Reading a minibinder interface, swap by swap

Our starting design is a helical minibinder of 64 residues, laid against the helices of an Inovirus Gp2 family protein from Gammaproteobacteria.

Target: MDLPINAKEARPVYLEMLTAIKQQIDAIQTHSPRVLLFRLDVRLDRYTDDNKPISRFIHKLTKWITKTYGGPVGYLWAREQDTAPAQHYHLIIMVNGKKVRYPSRIIDKADQIATGWEWPITGKAENCYYDIRPGDTEAYRAAFRRASYLAKVRTKGGKGKTANNYGRSNIKPKSA

Starting design: MTLAEDIEKALSKLSGGDTKFIAKVKGYILAIEKKVSTMSADEANDELAEQMLNIFEMRAKYKQ

Here is the predicted structure of the unmutated complex.
Amino acid sequence: MDLPINAKEARPVYLEMLTAIKQQIDAIQTHSPRVLLFRLDVRLDRYTDDNKPISRFIHKLTKWITKTYGGPVGYLWAREQDTAPAQHYHLIIMVNGKKVRYPSRIIDKADQIATGWEWPITGKAENCYYDIRPGDTEAYRAAFRRASYLAKVRTKGGKGKTANNYGRSNIKPKSA
Amino acid sequence: MTLAEDIEKALSKLSGGDTKFIAKVKGYILAIEKKVSTMSADEANDELAEQMLNIFEMRAKYKQ
């Protein structure tokens, strides 16, 4: 059971993630008004104290997306906190919706990147994606609502010395 | 810190803060805190995400 808003230490991170999701969707829309948002789940078959594996993964993936479809590419990931032998990352990826109509080729590339690592990652993609057209408030709300589930990922008290519970892109709004 | 204070702090970080807007919606934020206090953790999370969306839309209208 997730209790992030009832736990004193977890509540500021939850709200921070919600505002980060809003900021990144909005910032991307100043660059590419149509945004495709989709979920990606990534699992390592081993435990690591740090988040270097997911940082390396997302760097390679976003670089490939940018080269293939153009940018900017937005993301957030949340690490499922546990001490078990495997660790999970829940991701949202946001891309130019005019250039990317469906996430399947990006998911295929994510699987290729994961297969080539020293620690194999078993990629698990969500089947749903969200097409956020400019001005479409209902699509925006649906996408935000789905993305907000990342903020609910259990981030309780397992203490890695340097591990953060989530990571995000830092796309700046386009200058007016 | 209360939930209402946490929400205000999160909102103050958007675009360098907006003290006039936050003051305008303070009653709304306090109502969120009261409503959420009667919910299970799962319900509270879903309600809070929905209410933050509402606040974001209010802010967009306020800035027009």

The binder's first helix runs past the target's Arg11, Leu15, Thr19 and Gln23. Its third helix covers the target's Ile5, Tyr14, Leu18 and Phe144, and offers acidic side chains to Arg141, Arg145 and Lys152. Every structure and binding effect here is a model's presumably reasonable guess, and none is measured.

Swaps are always in the binder, and the partners they touch belong to the target. Each mutant is compared with the working design, the best so far.

1. Q: The binder's Leu3, in the first helix, rests against the target's Arg11. Does Leu3Gln hurt or help predicted binding? A: It hurts. Glutamine keeps the contact and adds a hydrogen bond to Arg11, but the binder's Leu48 loses Leu15. An exposed hydrogen bond may be poor payment for leucine's nonpolar surface.

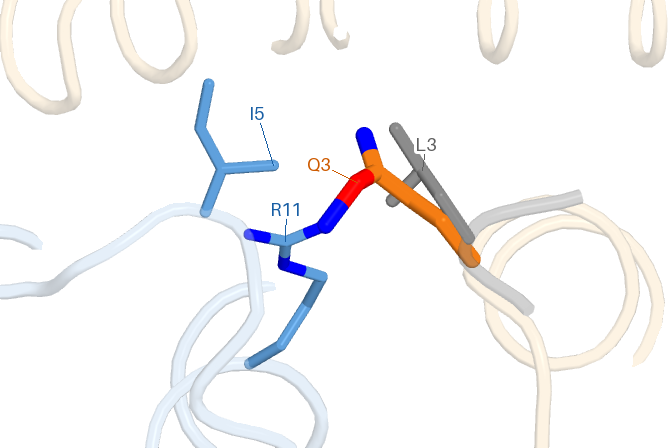
Leu3Gln near Ile5 and Arg11, with the old side chain gray, the new one orange and target residues blue. Here and below, any dashes link polar atoms that lie close in one sampled model; only those that persist from model to model count as bonds in the text.

2. Q: In the third helix, Asp46 forms a salt bridge with Lys152, and Leu48 touches Ile5, Tyr14 and Leu15. Would Asp46Tyr/Leu48Val make modelled binding worse or better? A: Neither, so the working design stands. Tyrosine only grazes Lys152, while valine keeps Ile5 and Tyr14. The salt bridge and the reach to Leu15 look dispensable here.

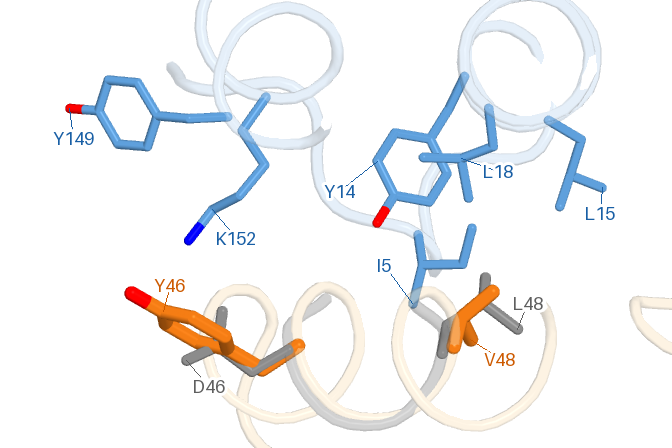
Asp46Tyr/Leu48Val with the target's Ile5, Tyr14, Leu15 and Lys152.

3. Q: Asn45, in the third helix, touches Ile5 and Lys152 and makes a backbone hydrogen bond to Tyr14. Would Asn45Glu improve the binder? A: Probably, yes, and we carry it forward. Glutamate keeps the hydrogen bond and lies against Tyr14 and Lys152. Its length and negative charge plausibly suit the lysine, although no salt bridge appears.

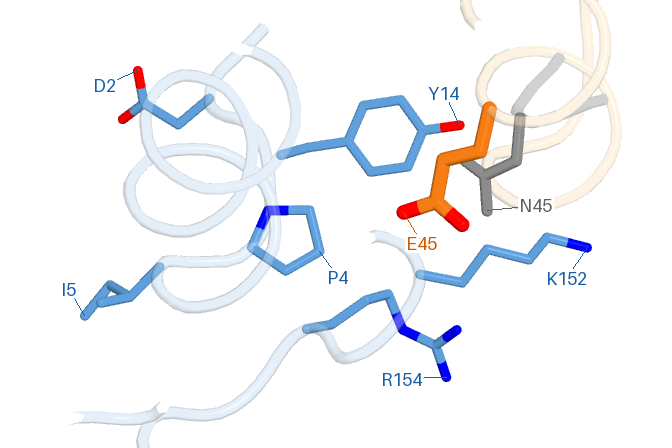
Asn45Glu among the target's Ile5, Tyr14 and Lys152.

4. Q: Further along that helix, Glu50 pairs with Arg141 and Arg145, while Leu53 nestles against Tyr140, Arg141 and Phe144. Does Glu50Ala/Leu53Ser lose or gain predicted affinity? A: It loses a great deal. Alanine has no lasting partner, and serine reaches only Phe144. Charge pairing and nonpolar burial disappear together, so we cannot divide the blame.

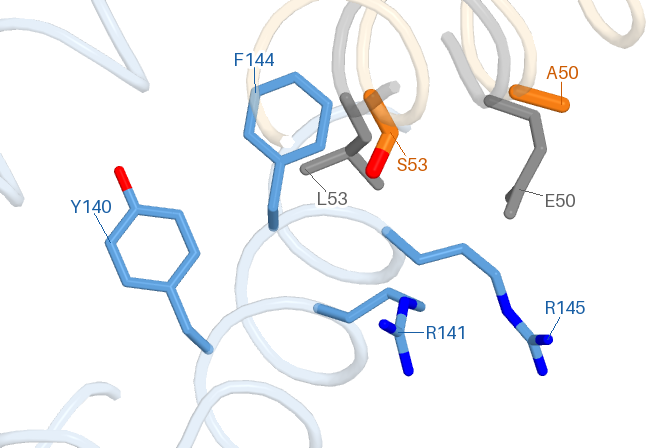
Glu50Ala/Leu53Ser facing the target's Tyr140, Arg141, Phe144 and Arg145.

5. Q: Glu50 has those arginine partners, and Phe56, also in the third helix, touches Thr19, Lys22 and Phe144. Is the modelled complex favoured or disfavoured by Glu50Trp/Phe56Leu? A: Neither, and we keep the working design. Tryptophan lies against Arg141 and Arg145, and leucine retains Thr19 and Lys22. An aromatic face against arginine may stand in for the salt bridges.

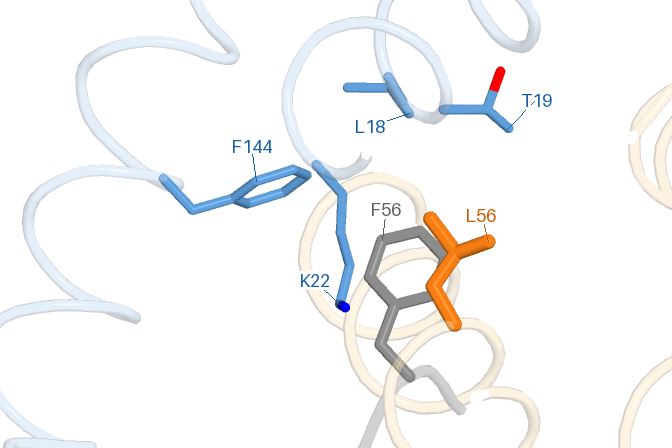
Phe56Leu beside the target's Thr19, Lys22 and Phe144.

6. Q: Lys13, in the first helix, just brushes Gln23, and Glu50 still pairs with the arginines. With Lys13Arg/Glu50Lys, is binding predicted to drop? A: Yes. Arg13 remains marginal, Lys50 finds no stable partner, and the binder's Asp42 loses its salt bridge to Lys152. A positive charge facing Arg141 and Arg145 is the likelier culprit.

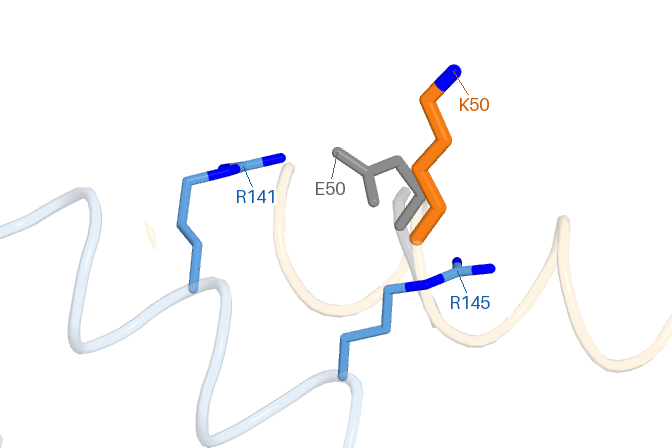
Glu50Lys opposite the target's Arg141 and Arg145.

7. Q: Glu45 contacts Tyr14 and Lys152, and Leu48 now leans only on Tyr14. Does Glu45Val/Leu48Phe hurt or help in the model? A: It hurts badly. Valine keeps only Lys152, whereas phenylalanine reaches Ile5, Tyr14, Leu15 and Leu18. Touching more need not mean fitting better: the ring may crowd this patch, or losing position 45's hold on Tyr14 may be costly.

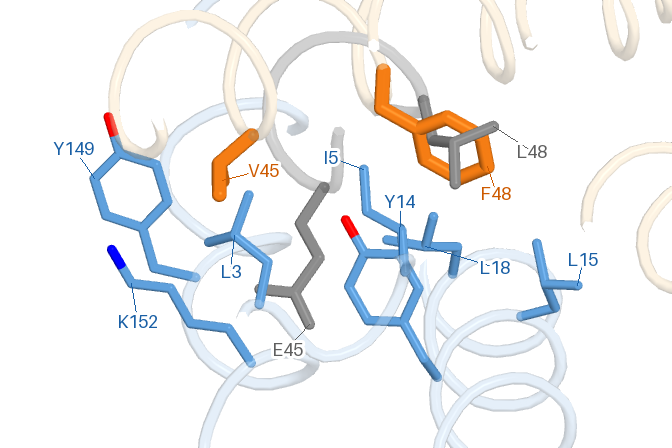
Glu45Val/Leu48Phe amid the target's Ile5, Tyr14, Leu15, Leu18 and Lys152.

8. Q: Glu57, late in the third helix, lies along Arg141 and forms a salt bridge with it. Would Glu57Pro make predicted binding worse or better? A: Far worse, and the binder can no longer be placed reliably. Proline removes the charge and cannot donate a helical backbone hydrogen bond, so it probably distorts the helix too.

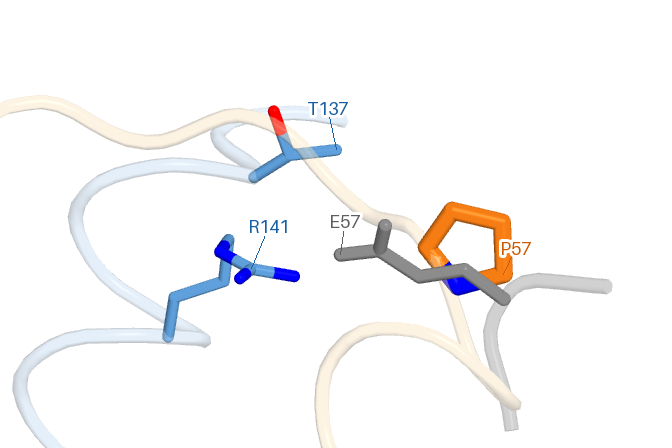
Glu57Pro near the target's Thr137 and Arg141.

9. Q: Asp6, in the first helix, now only skims Arg11, Pro12 and Leu15, while Asp46 pairs with Lys152. Would Asp6Glu/Asp46Tyr improve the binder? A: Probably not; it looks worse. Glu6 meets Pro12 and forms a salt bridge with Arg11, but Tyr46 holds nothing consistently. Losing Asp46's pairing may matter here, though mutant 2 tolerated it, so the contacts leave the cause unsettled.

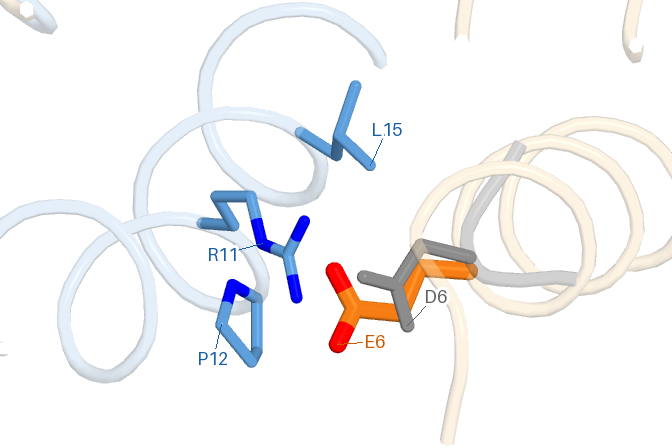
Asp6Glu beside the target's Arg11, Pro12 and Leu15.

10. Q: Leu48 sits against the ring of Tyr14. Does Leu48Arg lose or gain predicted affinity? A: It loses heavily, leaving no trustworthy binding geometry. A long, charged side chain is presumably hard to accommodate in this nonpolar patch, especially with the target's Arg11 nearby.

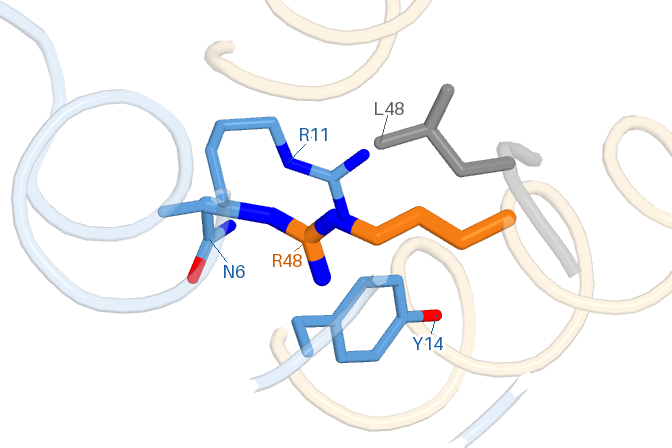
Leu48Arg with the target's Asn6, Arg11 and Tyr14.

11. Q: Glu45 lies against Tyr14 and Lys152, and Asn54, in the third helix, hydrogen-bonds to Arg141. Is the computed complex favoured or disfavoured by Glu45Asn/Asn54Asp? A: Disfavoured. Asp54 gains a salt bridge to Arg141, but Asn45 keeps Tyr14 without Lys152. Undoing the swap from mutant 3 probably costs more than the new charge pair can repay.

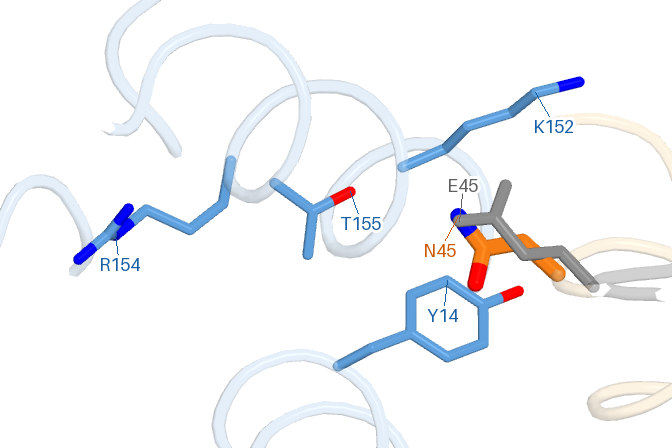
Glu45Asn near the target's Tyr14, Lys152 and Thr155.

12. Q: Leu53 fits against Tyr140, Arg141 and Phe144. Suppose we introduce Leu53Ile: is binding predicted to drop? A: Yes, sharply. Isoleucine keeps Arg141 and Phe144 but misses Tyr140. That contact also vanished in mutant 5 without a net penalty, so shape may matter more: isoleucine branches nearer the backbone and probably fits this site, and the helix, less well.

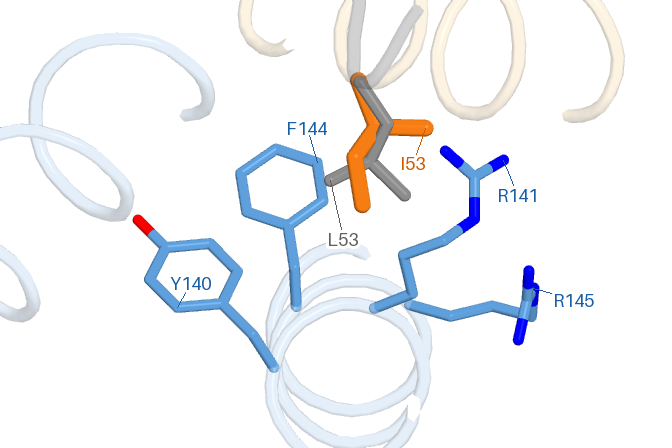
Leu53Ile against the target's Tyr140, Arg141 and Phe144.

13. Q: Met52, in the third helix, touches Leu15 and Leu18, and Glu57 pairs with Arg141. Does Met52Leu/Glu57Phe hurt or help predicted binding? A: It hurts severely. Leu52 hardly reaches its partners, and Phe57 lies against Thr137, Tyr140 and Arg141 with no salt bridge. Either the shorter reach at 52 or the missing charge at 57 could be responsible.

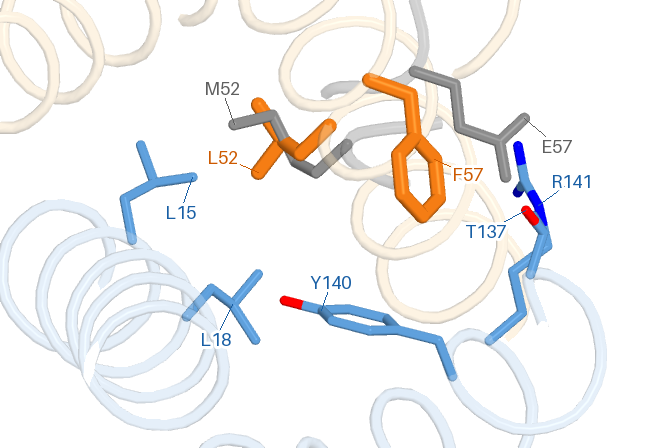
Met52Leu/Glu57Phe with the target's Leu15, Leu18, Thr137, Tyr140 and Arg141.

14. Q: Thr2, in the opening loop, has no regular partner, while Phe56 touches Thr19, Lys22 and Phe144. Would Thr2Glu/Phe56Gln make modelled binding worse or better? A: Worse. Glu2 is equally unengaged, Gln56 keeps only Lys22, and the binder's Ile7 and Met52 lose Leu15. Since leucine was tolerated at 56, that position probably prefers a nonpolar side chain.

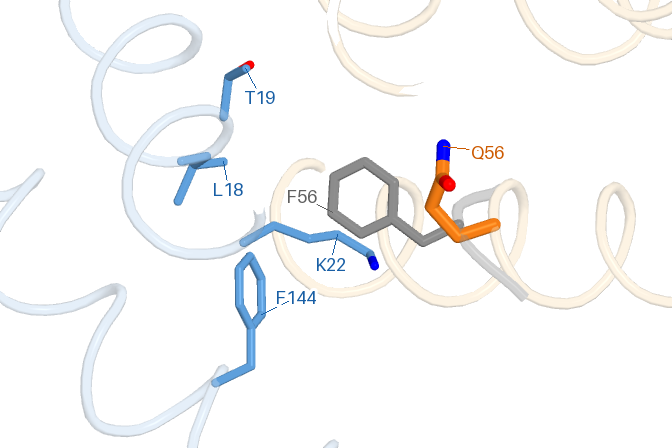
Phe56Gln by the target's Leu18, Thr19, Lys22 and Phe144.

15. Q: Met1, at the binder's tip, currently has no lasting contact, and Glu45 meets Tyr14 and Lys152. Would Met1Leu/Glu45Tyr improve the binder? A: Probably, yes, and both swaps join the working design. Leu1 makes a backbone hydrogen bond to Arg11. Tyr45 keeps glutamate's contacts and extends to Thr155. Its ring plausibly covers more surface, though either swap could supply the gain.

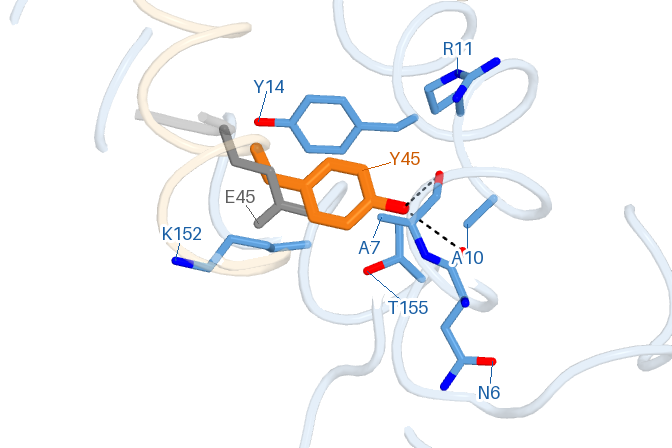
Glu45Tyr among the target's Tyr14, Lys152 and Thr155.

16. Q: In the working design's first helix, Asp6 pairs with Arg11 and Ile7 touches Leu15. Does Asp6Glu/Ile7Phe lose or gain predicted affinity? A: It gains, and both swaps stay. Glu6 keeps the salt bridge and also lies along Arg11, while Phe7 rests on Leu15. Larger side chains may close the gap better, but Asp6Glu was also in the poorer mutant 9, so it cannot claim the credit alone.

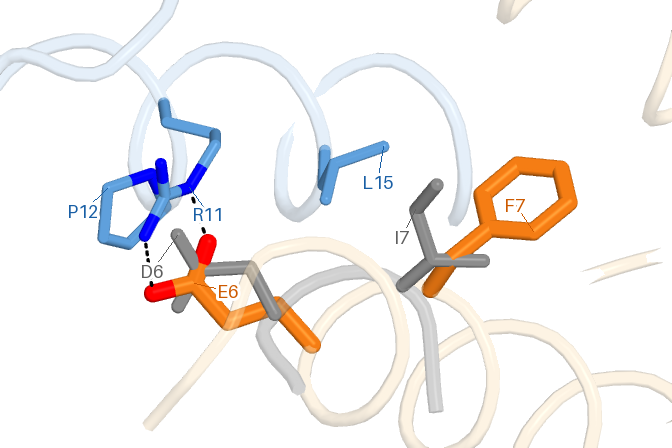
Asp6Glu/Ile7Phe beside the target's Arg11, Pro12 and Leu15.

17. Q: Lys13 now touches Thr19, and Tyr45 meets Ile5, Tyr14, Lys152 and Thr155. Is the modelled complex favoured or disfavoured by Lys13Thr/Tyr45Ile? A: Neither, so we leave it behind. Thr13 keeps Thr19. Ile45 touches Tyr14, Ala151 and Lys152 without the backbone hydrogen bond, and the binder shifts. Fresh contacts, such as its Ala49 with the target's Phe144, may offset the losses.

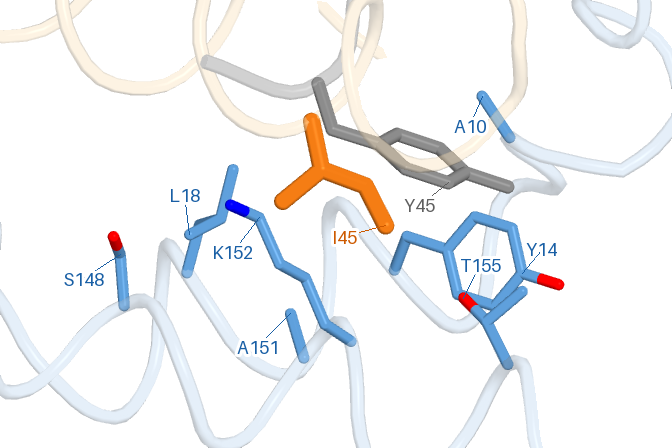
Tyr45Ile near the target's Tyr14, Ala151, Lys152 and Thr155.

18. Q: Lys13 touches Thr19, and its neighbour in the binder, Leu14, spans Thr19, Lys22 and Gln23. With Lys13Glu/Leu14Trp, is binding predicted to drop? A: No, it is predicted to stay level, and the working design stands. Glu13 lets go of the target, while Trp14 keeps leucine's partners. This edge seems to accept bulk without clearly rewarding it.

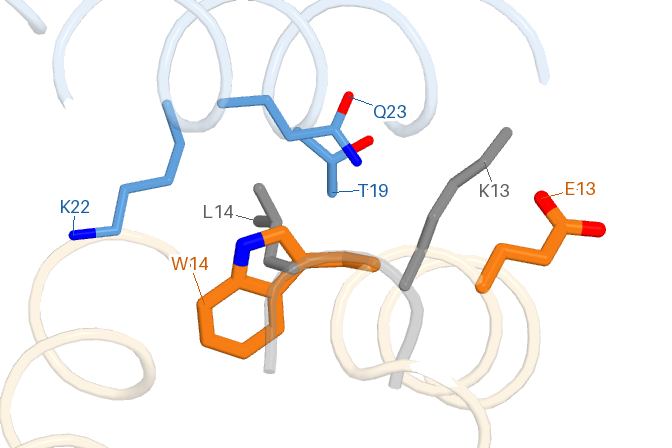
Lys13Glu/Leu14Trp facing the target's Thr19, Lys22 and Gln23.

The best design overall is mutant 16, which differs from the start by Met1Leu/Asp6Glu/Ile7Phe/Asn45Tyr. Its interface is confidently modelled, and its predicted binding is far better than the starting design's.

Final design: LTLAEEFEKALSKLSGGDTKFIAKVKGYILAIEKKVSTMSADEAYDELAEQMLNIFEMRAKYKQ

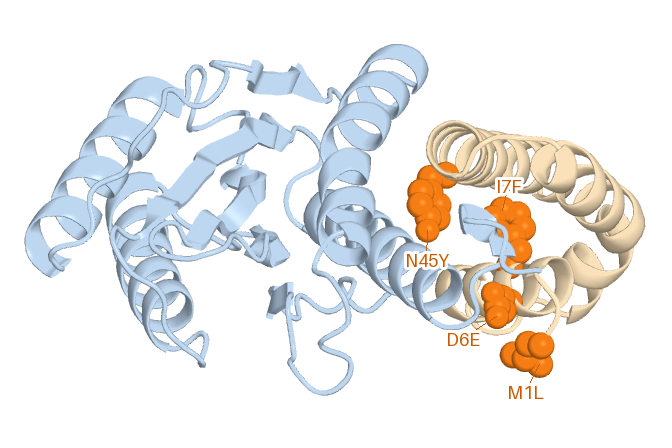
The final complex, with the target pale blue, the binder pale orange and the side chains that differ from the start as orange spheres.

So what does this target want from a binder? The predictions favor a third helix with nonpolar side chains of the right shape: leucine at 53 against the target's Tyr140, Arg141 and Phe144, a modest aliphatic residue at 48, and phenylalanine or leucine at 56 near the target's Lys22. Position 45 does best reaching both Tyr14 and Lys152 of the target, as tyrosine, isoleucine and glutamate do. Keeping Met52 is prudent, although it was never changed alone.

They also favor glutamates at binder positions 50 and 57, facing the target's arginine patch, with tryptophan a possible substitute at 50. In the first helix, Glu6 and Phe7 together suit the target's Arg11 and Leu15, Leu3 is worth keeping, and positions 13 and 14 look permissive.

The clearest swaps to avoid, on these predictions, are arginine at 48, isoleucine at 53, proline at 57 and glutamine at 3. Paired swaps also cast suspicion on lysine at 50, phenylalanine at 48 or 57, and polar residues at 53 or 56.